Changes to an antibody Fv against a Flavobacteriaceae HPt domain-containing protein

The target sequence, possibly one domain of the full protein: MEVPNTNYIKQLAGDDIAFEQQFITILKDEFPAEYKEYFEHVENDSYKETALIVHKIKHKFNILGLEESYHLAQAYEADLLLKKTVKAPEFKAVLDMVGDYIEKM

The starting heavy and light variable domains: VH: QVQLQQSGAELVRPGTSVKVSCKASGYDFEDYNMEWIKQRPGQGLEWIGVIVPYFGLTNYNEKFRVKATLTADKSSSTAYMQLSSLTSDDSAVYFCARIEDGYWGQGTLVTVSA VL: DIVMTQAAPSVPVTPGESVSISCRSSKSLDYRSREYLLFWFLQRPGQSPQVLIYRASERHSGVPDRFSGSGSGTAFTLRISRVEAEDVGVYYCMQMLQKPRTFGSGTRLEIK

Structure prediction before any mutation:
């Protein structure tokens, strides 16, 4: 089972702690608002806006080493443009896991 | 199919600057980092640095921190490398690449001549 | 910086024979329990490098099975069995464990 990690970030940063902290700071600054925005769009049945926020969020999955979740988000983004939401429960599970991880970073 | 298309060869004078472009296609530009590599004849390969387009973050080989500036334009899916204060030591072929994934541009020859 | 050493600058080979190319690092490339961030590239004349092996032993998509990578810690080997004329070029190892990413000086494969 895939879990979030900082291996990708550390690979890019090497021993550059300041660069690594820039990633972490951006994740902590941006993700909570993106999480909230996602659910606002879902509640409003705003499929296009939901797809746009899923597009932004999936990049954070990639940065956190979540390759399978990134592909889930890609497929979900495409589904949303066709007004399909079958992947929404799986996507929410990933969001909650990522949110907990980022908070504890 | 993933493709990295670099700008053409440059013949430039010492003390000037040059900007090399790398246009990406076949994938979502923001999803992957872009790296730049220098190759001088007989000198092998040197890593210059990386840009993460989604975050606009850059990290450099310290040897190139002053020499090179990496940028990206998300709207055109294009990465750029600017080399400043050119000297003959900067004459080389420069590659953009997604190194780990095996996608390399075709290379851009930069020649710095007096 | 992690220094990558390829002791042989060139290796002549007769077509159909096998060859091994060595690479040593100044520091262990162990990333996560036997996961080594060591890569092998081939640069043919006039071309950009192409990846052959990632993570010491995993062939990149489309690379023939006559190419294999092995090794651990600080010592790695690229083996090419049944060498063909198209294998001519310079082989580089590269580490991705630590910034800056560094390459070996290259080993030229030459057909006798």
């Amino acid at each position: 089972m895939e879990v979030p990690n900082t291996n990708y970030i550390k690979q890019l940063a090497g021993d550059d702690i300041a660069f690594e902290q820039q990633f972490i700071t951006i994740l902590k600054d941006e993700f909570p608002a993106e999480y909230k925005e996602y659910f606002e769009h879902v509640e409003n049945d705003s499929y296009k806006e939901t797809a746009l926020i899923v597009h932004k969020i999936k990049h954070k999955f990639n940065i956190l080493g979540l390759e399978e979740s990134y592909h889930l988000a890609q497929a979900y983004e495409a589904d949303l443009l066709l007004k399909k939401t079958v992947k929404a429960p799986e996507f929410k599970a990933v969001l909650d896991m990522v949110g907990d991880y980022i908070e504890k970073m | 199919q993933v493709q990295l298309q670099q700008s053409g060869a440059e013949l430039v004078r010492p003390g000037t600057s040059v900007k090399v472009s790398c246009k990406a296609s076949g994938y979502d530009f923001e999803d992957y980092n872009m790296e730049w590599i220098k190759q001088r004849p007989g000198q092998g390969l040197e890593w210059i640095g990386v840009i993460v387009p989604y975050f606009g973050l850059t990290n450099y080989n310290e040897k190139f921190r002053v020499k090179a500036t990496l940028t990206a334009d998300k709207s055109s899916s294009t990465a750029y490398m600017q080399l400043s204060s050119l000297t003959s030591d900067d004459s080389a072929v420069y590659f953009c690449a997604r190194i780990e994934d095996g996608y390399w541009g075709q290379g851009t020859l930069v020649t710095v001549s007096a | 910086d992690i220094v990558m050493t390829q002791a042989a600058p060139s290796v002549p080979v007769t077509p159909g024979e096998s060859v091994s190319i060595s690479c040593r690092s100044s520091k262990s490339l162990d990333y996560r329990s036997r996961e080594y961030l060591l890569f092998w590239f081939l640069q043919r004349p006039g071309q950009s490098p192409q990846v052959l092996i990632y993570r010491a032993s995993e062939r990149h998509s489309g690379v023939p099975d006559r190419f294999s990578g092995s090794g651990s810690g600080t010592a790695f080997t690229l083996r090419i069995s049944r060498v063909e004329a198209e294998d001519v070029g310079v082989y580089y190892c590269m580490q991705m464990l630590q910034k800056p990413r560094t390459f070996g000086s290259g080993t030229r494969l030459e057909i006798k």

The site was mostly helical. On one side, target Q11 and L12 led into a loop carrying G14 and D16. Target F19, F23, I26 and I63 offered hydrophobic surface, and H59, K60, N62 and Y70 a more polar flank. Numbering is sequential along each chain, with no antibody scheme applied. All structures and binding effects here are model predictions, and experiments might show otherwise. Each variant was compared with the parent sequence, meaning the best design up to that point.

The light K99W variant was predicted to bind less tightly than the parent sequence. This CDR-L3 lysine had formed a salt bridge with target D16. With tryptophan the complex could not be modelled reliably, so the idea that the indole was too bulky remained a guess.

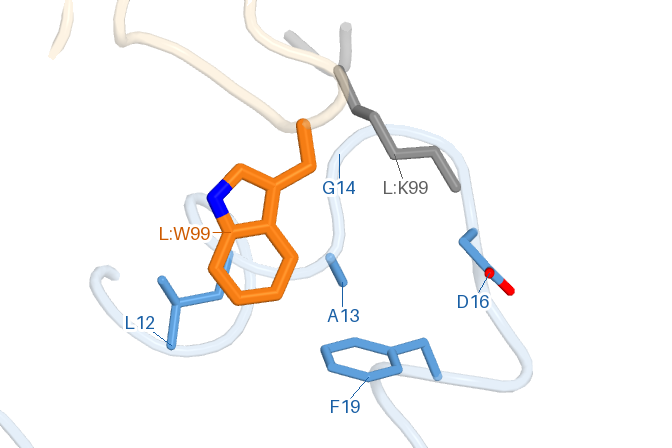
Light K99W beside target L12, G14 and D16, with the old side chain gray, the new one orange and target residues blue. These views use one predicted model apiece and draw its polar contacts as dashes; the discussion ignores those that don't recur across predictions.

As a variant of the parent sequence, light K99A was a far stronger binder in the model, and was carried forward. Alanine gave up the salt bridge, but packed against target L12 and made a main-chain hydrogen bond with the backbone of Q11. Heavy R65, in the framework, took over target D16, and heavy F55 reached H59, although some other heavy-chain contacts lapsed. A small side chain may have let CDR-L3 settle closer to the target.

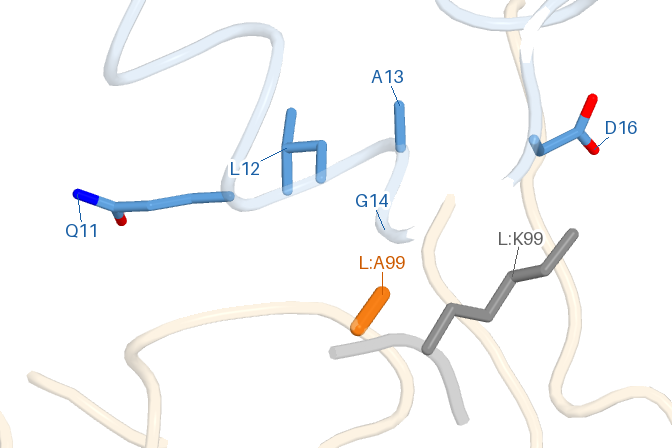
Light K99A with target Q11, L12 and D16.

Heavy E100D left predicted binding about as tight as before, and was not kept. In this parent sequence the CDR-H3 glutamate had no persistent contact with the target, and neither did aspartate, so shortening it presumably put little at stake.

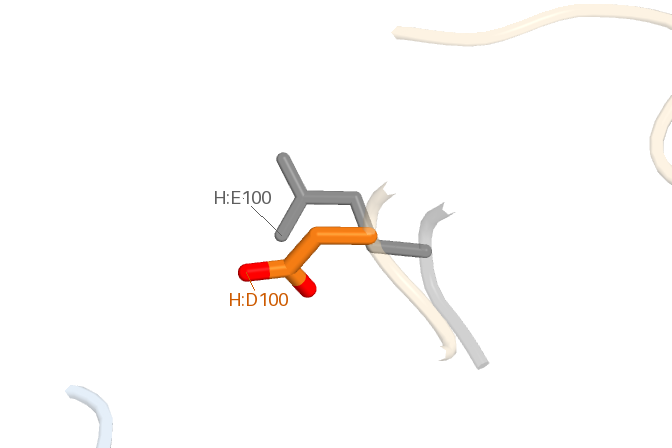
Heavy E100D, with no target residue near enough to be drawn.

The binder carrying light Q98P underperformed the parent sequence in predicted binding. Glutamine had only grazed target K10, Q11 and G14, and proline grazed the last two. Despite some new contacts elsewhere, light A99 came off target L12 and light Y31 lost its hold on Q11. Proline restricts the backbone, and may have reshaped CDR-L3.

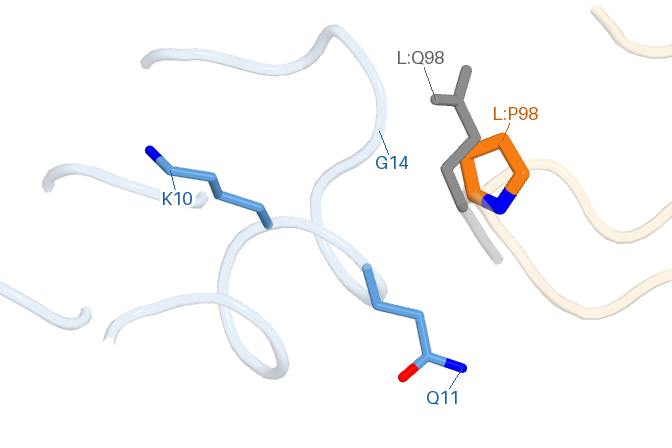
Light Q98P near target K10, Q11 and G14.

Next came heavy F55S. It hurt predicted binding badly. The CDR-H2 phenylalanine had lain against target I26, H59 and I63, whereas serine only brushed F23 and I26. New hydrogen bonds from CDR-H1 apparently could not make up for uncovering this largely hydrophobic patch, and the salt bridge from heavy R65 to target D16 went too.

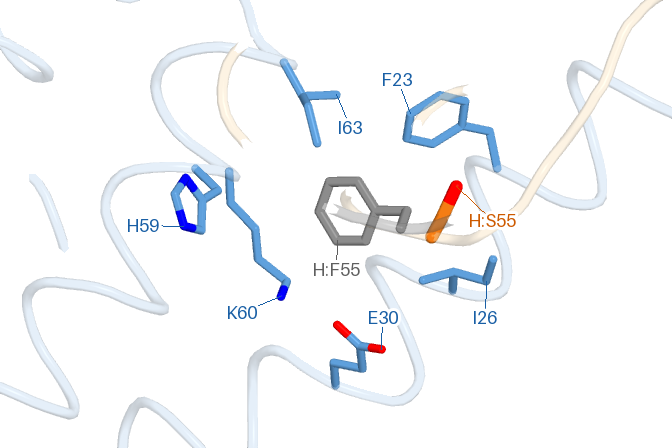
Heavy F55S among target I26, H59 and I63.

The heavy D31P variant was predicted to bind far less tightly than the parent sequence. The CDR-H1 aspartate had hydrogen-bonded to target H59 and Y70. Proline packed on H59 but has no polar side chain to replace those bonds. Packing by heavy F55 on target H59 and light A99 on L12 also went, suggesting a disturbance well beyond the loop.

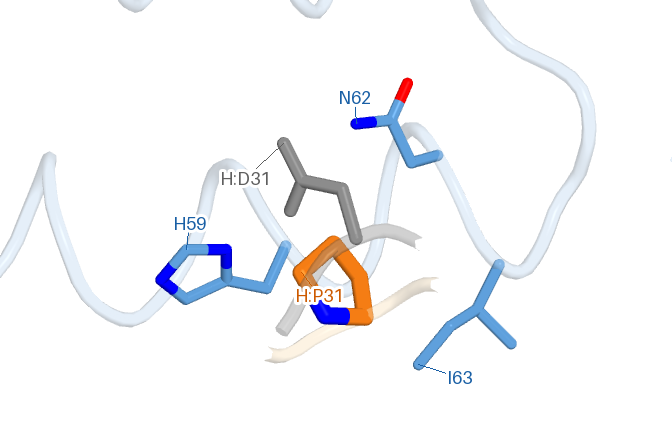
Heavy D31P near target H59, N62 and I63, with the old binder superimposed on the new pose.

Heavy F55Y was computed to be a stronger binder, and became the parent sequence. Tyrosine preserved the packing on target I26, H59 and I63 and added a hydrogen bond to K60. That probably suited a hydrophobic patch with a polar rim, since the ring could cover the patch while the hydroxyl reached its edge.

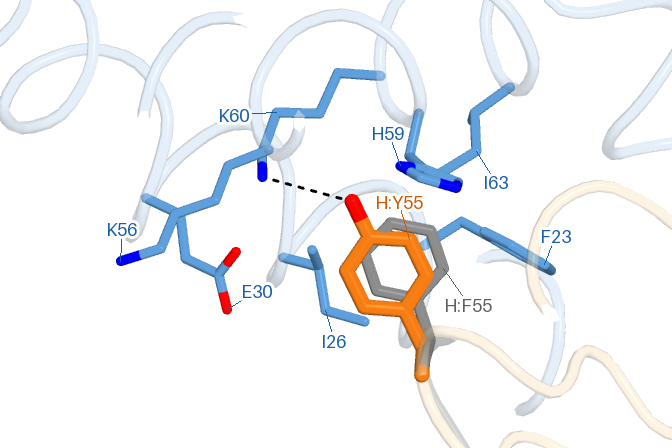
Heavy F55Y with target I26, H59, K60 and I63.

Light R101F left the binder with tighter predicted binding, and was kept. The CDR-L3 arginine had hydrogen-bonded to the backbone of target Q11, whereas phenylalanine packed on both Q11 and L12. Light M96 picked up a backbone hydrogen bond to target Q11 as light Y31 lost its own bond to that residue. Covering the leucine with a nonpolar ring seemed worth more than the arginine's polar contact.

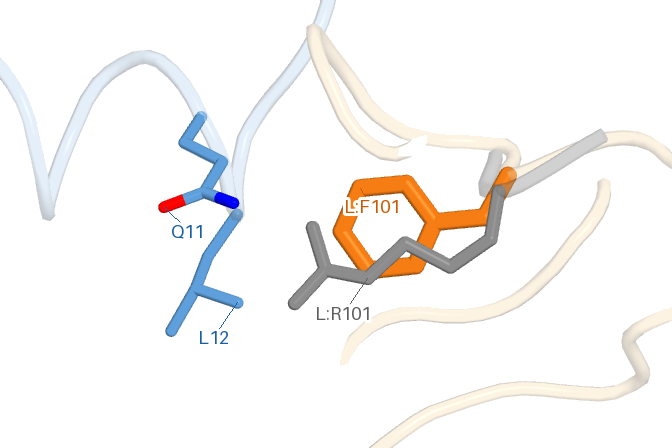
Light R101F against target Q11 and L12.

The binder carrying heavy D31E roughly matched the parent sequence in predicted binding, and was set aside. Glutamate kept the hydrogen bond to target Y70 and lost the one to H59. A longer polar side chain seemed tolerable here, and the bond to H59 dispensable.

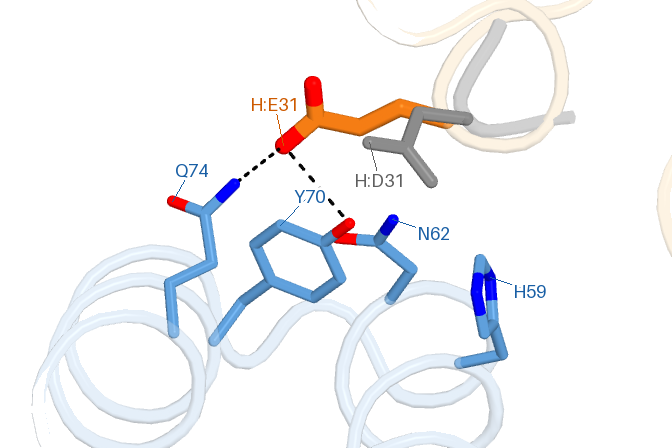
Heavy D31E with target H59 and Y70.

Then came heavy Y54E. It weakened predicted binding by a large margin. Both residues packed on target H59 from CDR-H2, and heavy Y55 even gained packing on F23, so the contacts did not explain the loss. One possibility is that a carboxylate, which is costly to take out of water, made a poor substitute for a broad ring.

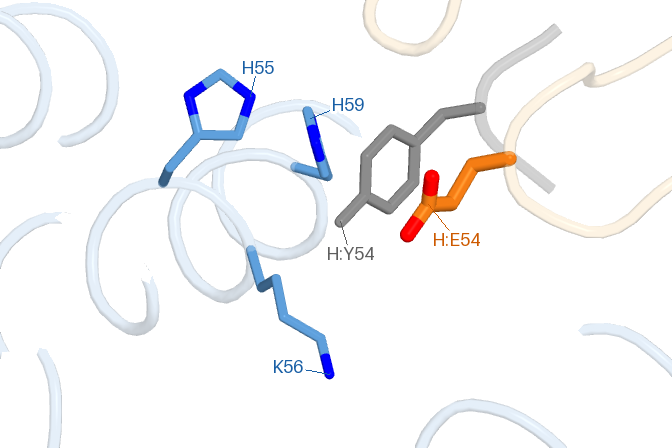
Heavy Y54E near target H55, K56 and H59.

The variant combining heavy Y55R/light L37N was predicted to bind less tightly than the parent sequence. Arginine stayed on target I26 and formed a salt bridge with target E30, but gave up H59, K60 and I63. Heavy Y54 made new contacts with target I26, E30 and K60. Light 37, in CDR-L1, only grazed target Q11 with either side chain. The lost ring was the likelier cause, though the changes were not separated.

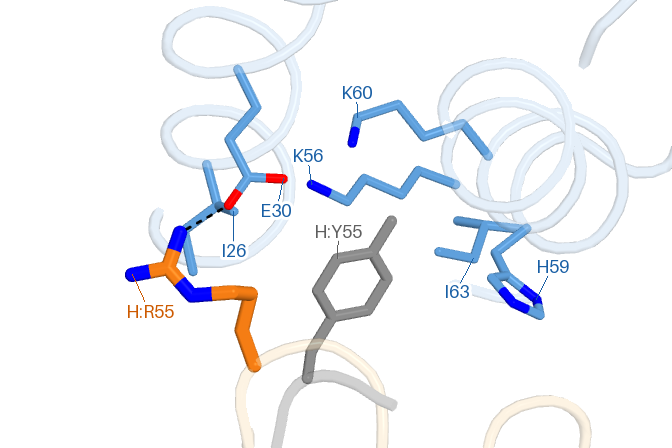
Heavy Y55R among target I26, E30, H59, K60 and I63.

As a variant of the parent sequence, light L37Y was about equally effective in the model, and was not adopted. Tyrosine, like leucine, made only glancing contact with target Q11. This position seemed too peripheral for a larger side chain to add useful packing.

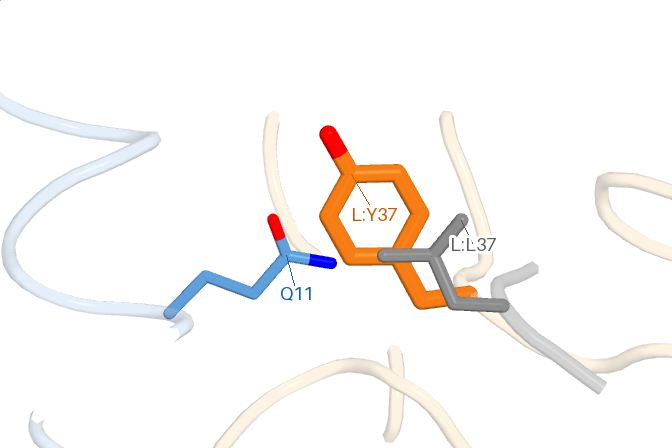
Light L37Y near target Q11.

Heavy D31Q/T58A left the binder with tighter predicted binding, and both changes were carried forward. In place of the aspartate's hydrogen bonds to target H59 and Y70, glutamine packed on Y70 and made a backbone hydrogen bond with N62. Its neighbors took up the polar work, heavy D28 bonding to target Y70 and Q74 and heavy E30 to H59, while heavy L57 came off I26. Heavy 58, in CDR-H2, merely brushed target F19 before and after. The rearrangement of CDR-H1 may explain the gain, but neither change was tested alone.

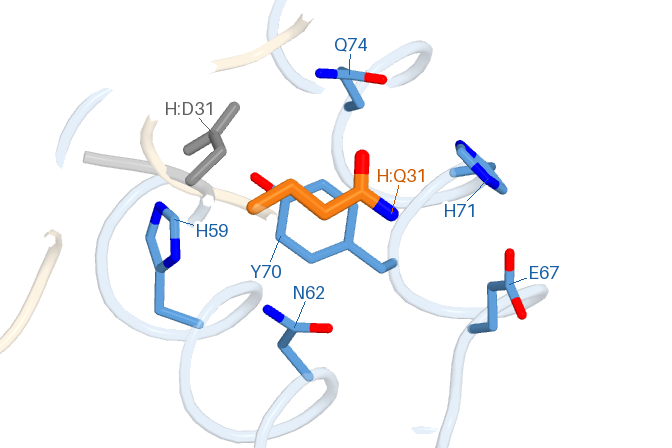
Heavy D31Q with target H59, N62, Y70 and Q74.

The binder carrying light M96A roughly matched the parent sequence in predicted binding, and was not kept. The hydrogen bond to target Q11 survived, as a backbone contact can when the side chain is trimmed. Heavy E100 gained a hydrogen bond to target Q11 while light F101 lost its packing on L12, and the two effects may have cancelled.

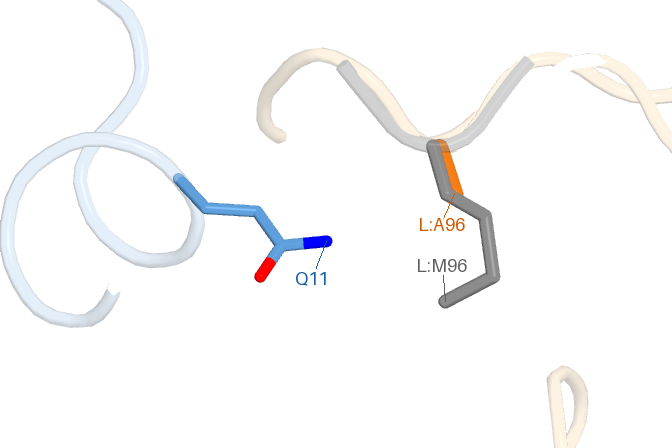
Light M96A beside target Q11.

Next was heavy Y55Q/light R32Y. It hurt predicted binding severely. Glutamine packed on target F23, I26 and I63 but no longer on H59. In CDR-L1, tyrosine packed on and hydrogen-bonded to target N7, where arginine had made no lasting contact. Heavy E30 lost its packing on target H59, and light F101 on L12. Removing the ring at heavy 55 was a plausible cause, but the light-chain change could have contributed.

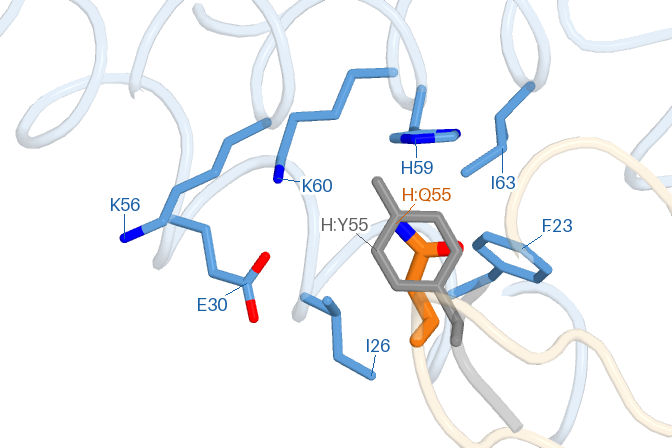
Heavy Y55Q among target F23, I26, H59 and I63.

The heavy Y55E variant was predicted to bind less tightly than the parent sequence. Glutamate still packed on target I26 and I63, but lost H59. Every nonaromatic residue tried at this position had given up that contact, suggesting that a ring was needed to span the isoleucines and the histidine together.

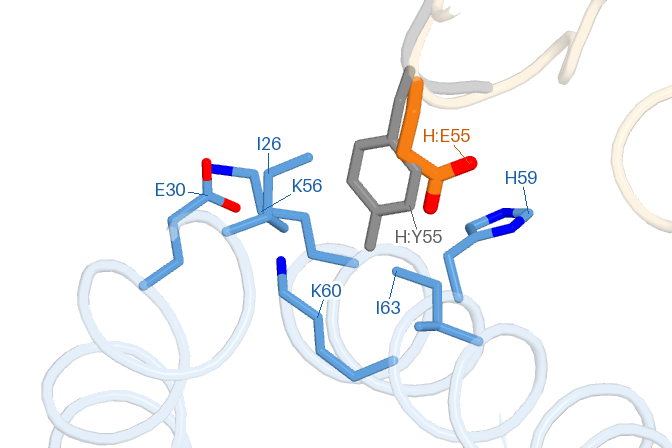
Heavy Y55E with target I26, H59 and I63.

Heavy L57K was computed to be about as effective a binder as the parent sequence, and was set aside. The CDR-H2 leucine had packed on target F19, Q22 and F23, while lysine held only F23. Heavy Y55 also gained packing on target F23, which, together with the lysine's aliphatic stem, may have made up the difference.

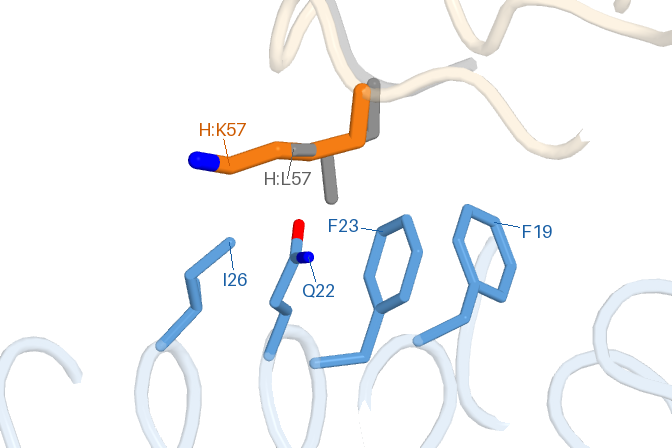
Heavy L57K beside target F19, Q22 and F23.

Heavy Y54R/Y55R left the binder with far weaker predicted binding. Both arginines formed salt bridges with target E30, and heavy R55 also paired with D29 and stayed on I26. However, both positions lost H59, heavy 55 lost I63, and heavy R54 sat near the like charge of target K60. The pose shifted, and heavy D28 lost its bonds to target Y70 and Q74. Exposed salt bridges seemed a poor trade for aromatic packing, though the share of each change was unknown.

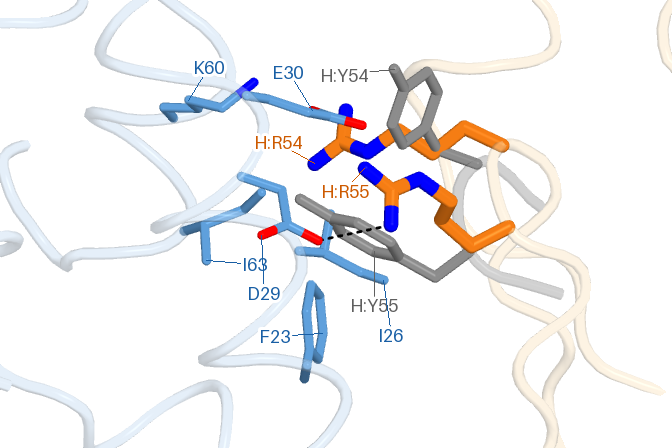
Heavy Y54R/Y55R near target I26, D29, E30 and K60, with the old binder superimposed on the new pose.

The best design overall carried heavy D31Q/F55Y/T58A and light K99A/R101F. It was predicted to bind far better than the starting design, with a confidently modelled interface.

Its sequences were: VH: QVQLQQSGAELVRPGTSVKVSCKASGYDFEQYNMEWIKQRPGQGLEWIGVIVPYYGLANYNEKFRVKATLTADKSSSTAYMQLSSLTSDDSAVYFCARIEDGYWGQGTLVTVSA VL: DIVMTQAAPSVPVTPGESVSISCRSSKSLDYRSREYLLFWFLQRPGQSPQVLIYRASERHSGVPDRFSGSGSGTAFTLRISRVEAEDVGVYYCMQMLQAPFTFGSGTRLEIK

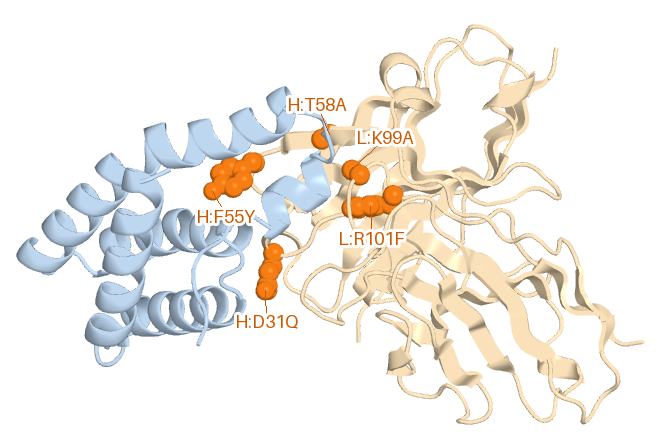
The whole final complex, with the target pale blue, the binder pale orange and side chains that differ from the start as orange spheres.

For this target, the predictions favored aromatic residues at heavy 54 and 55, covering target H59 and the I26 and I63 patch. Tyrosine did best at heavy 55, although its hydrogen bond to target K60 did not persist in the final design. Around target Q11 and L12, they favored close nonpolar packing and backbone hydrogen bonds, with a small residue at light 99 and phenylalanine at light 101, leaving heavy R65 to pair with target D16. Toward target H59, N62 and Y70, they favored a polar CDR-H1, with glutamine at heavy 31 supported only in combination with heavy T58A. Heavy 57 and 100 and light 37 and 96 tolerated the changes tried without gaining from them. The predictions argued against tryptophan at light 99, proline at heavy 31 or light 98, and replacing either CDR-H2 ring with a small, polar or charged side chain, even one that formed new salt bridges.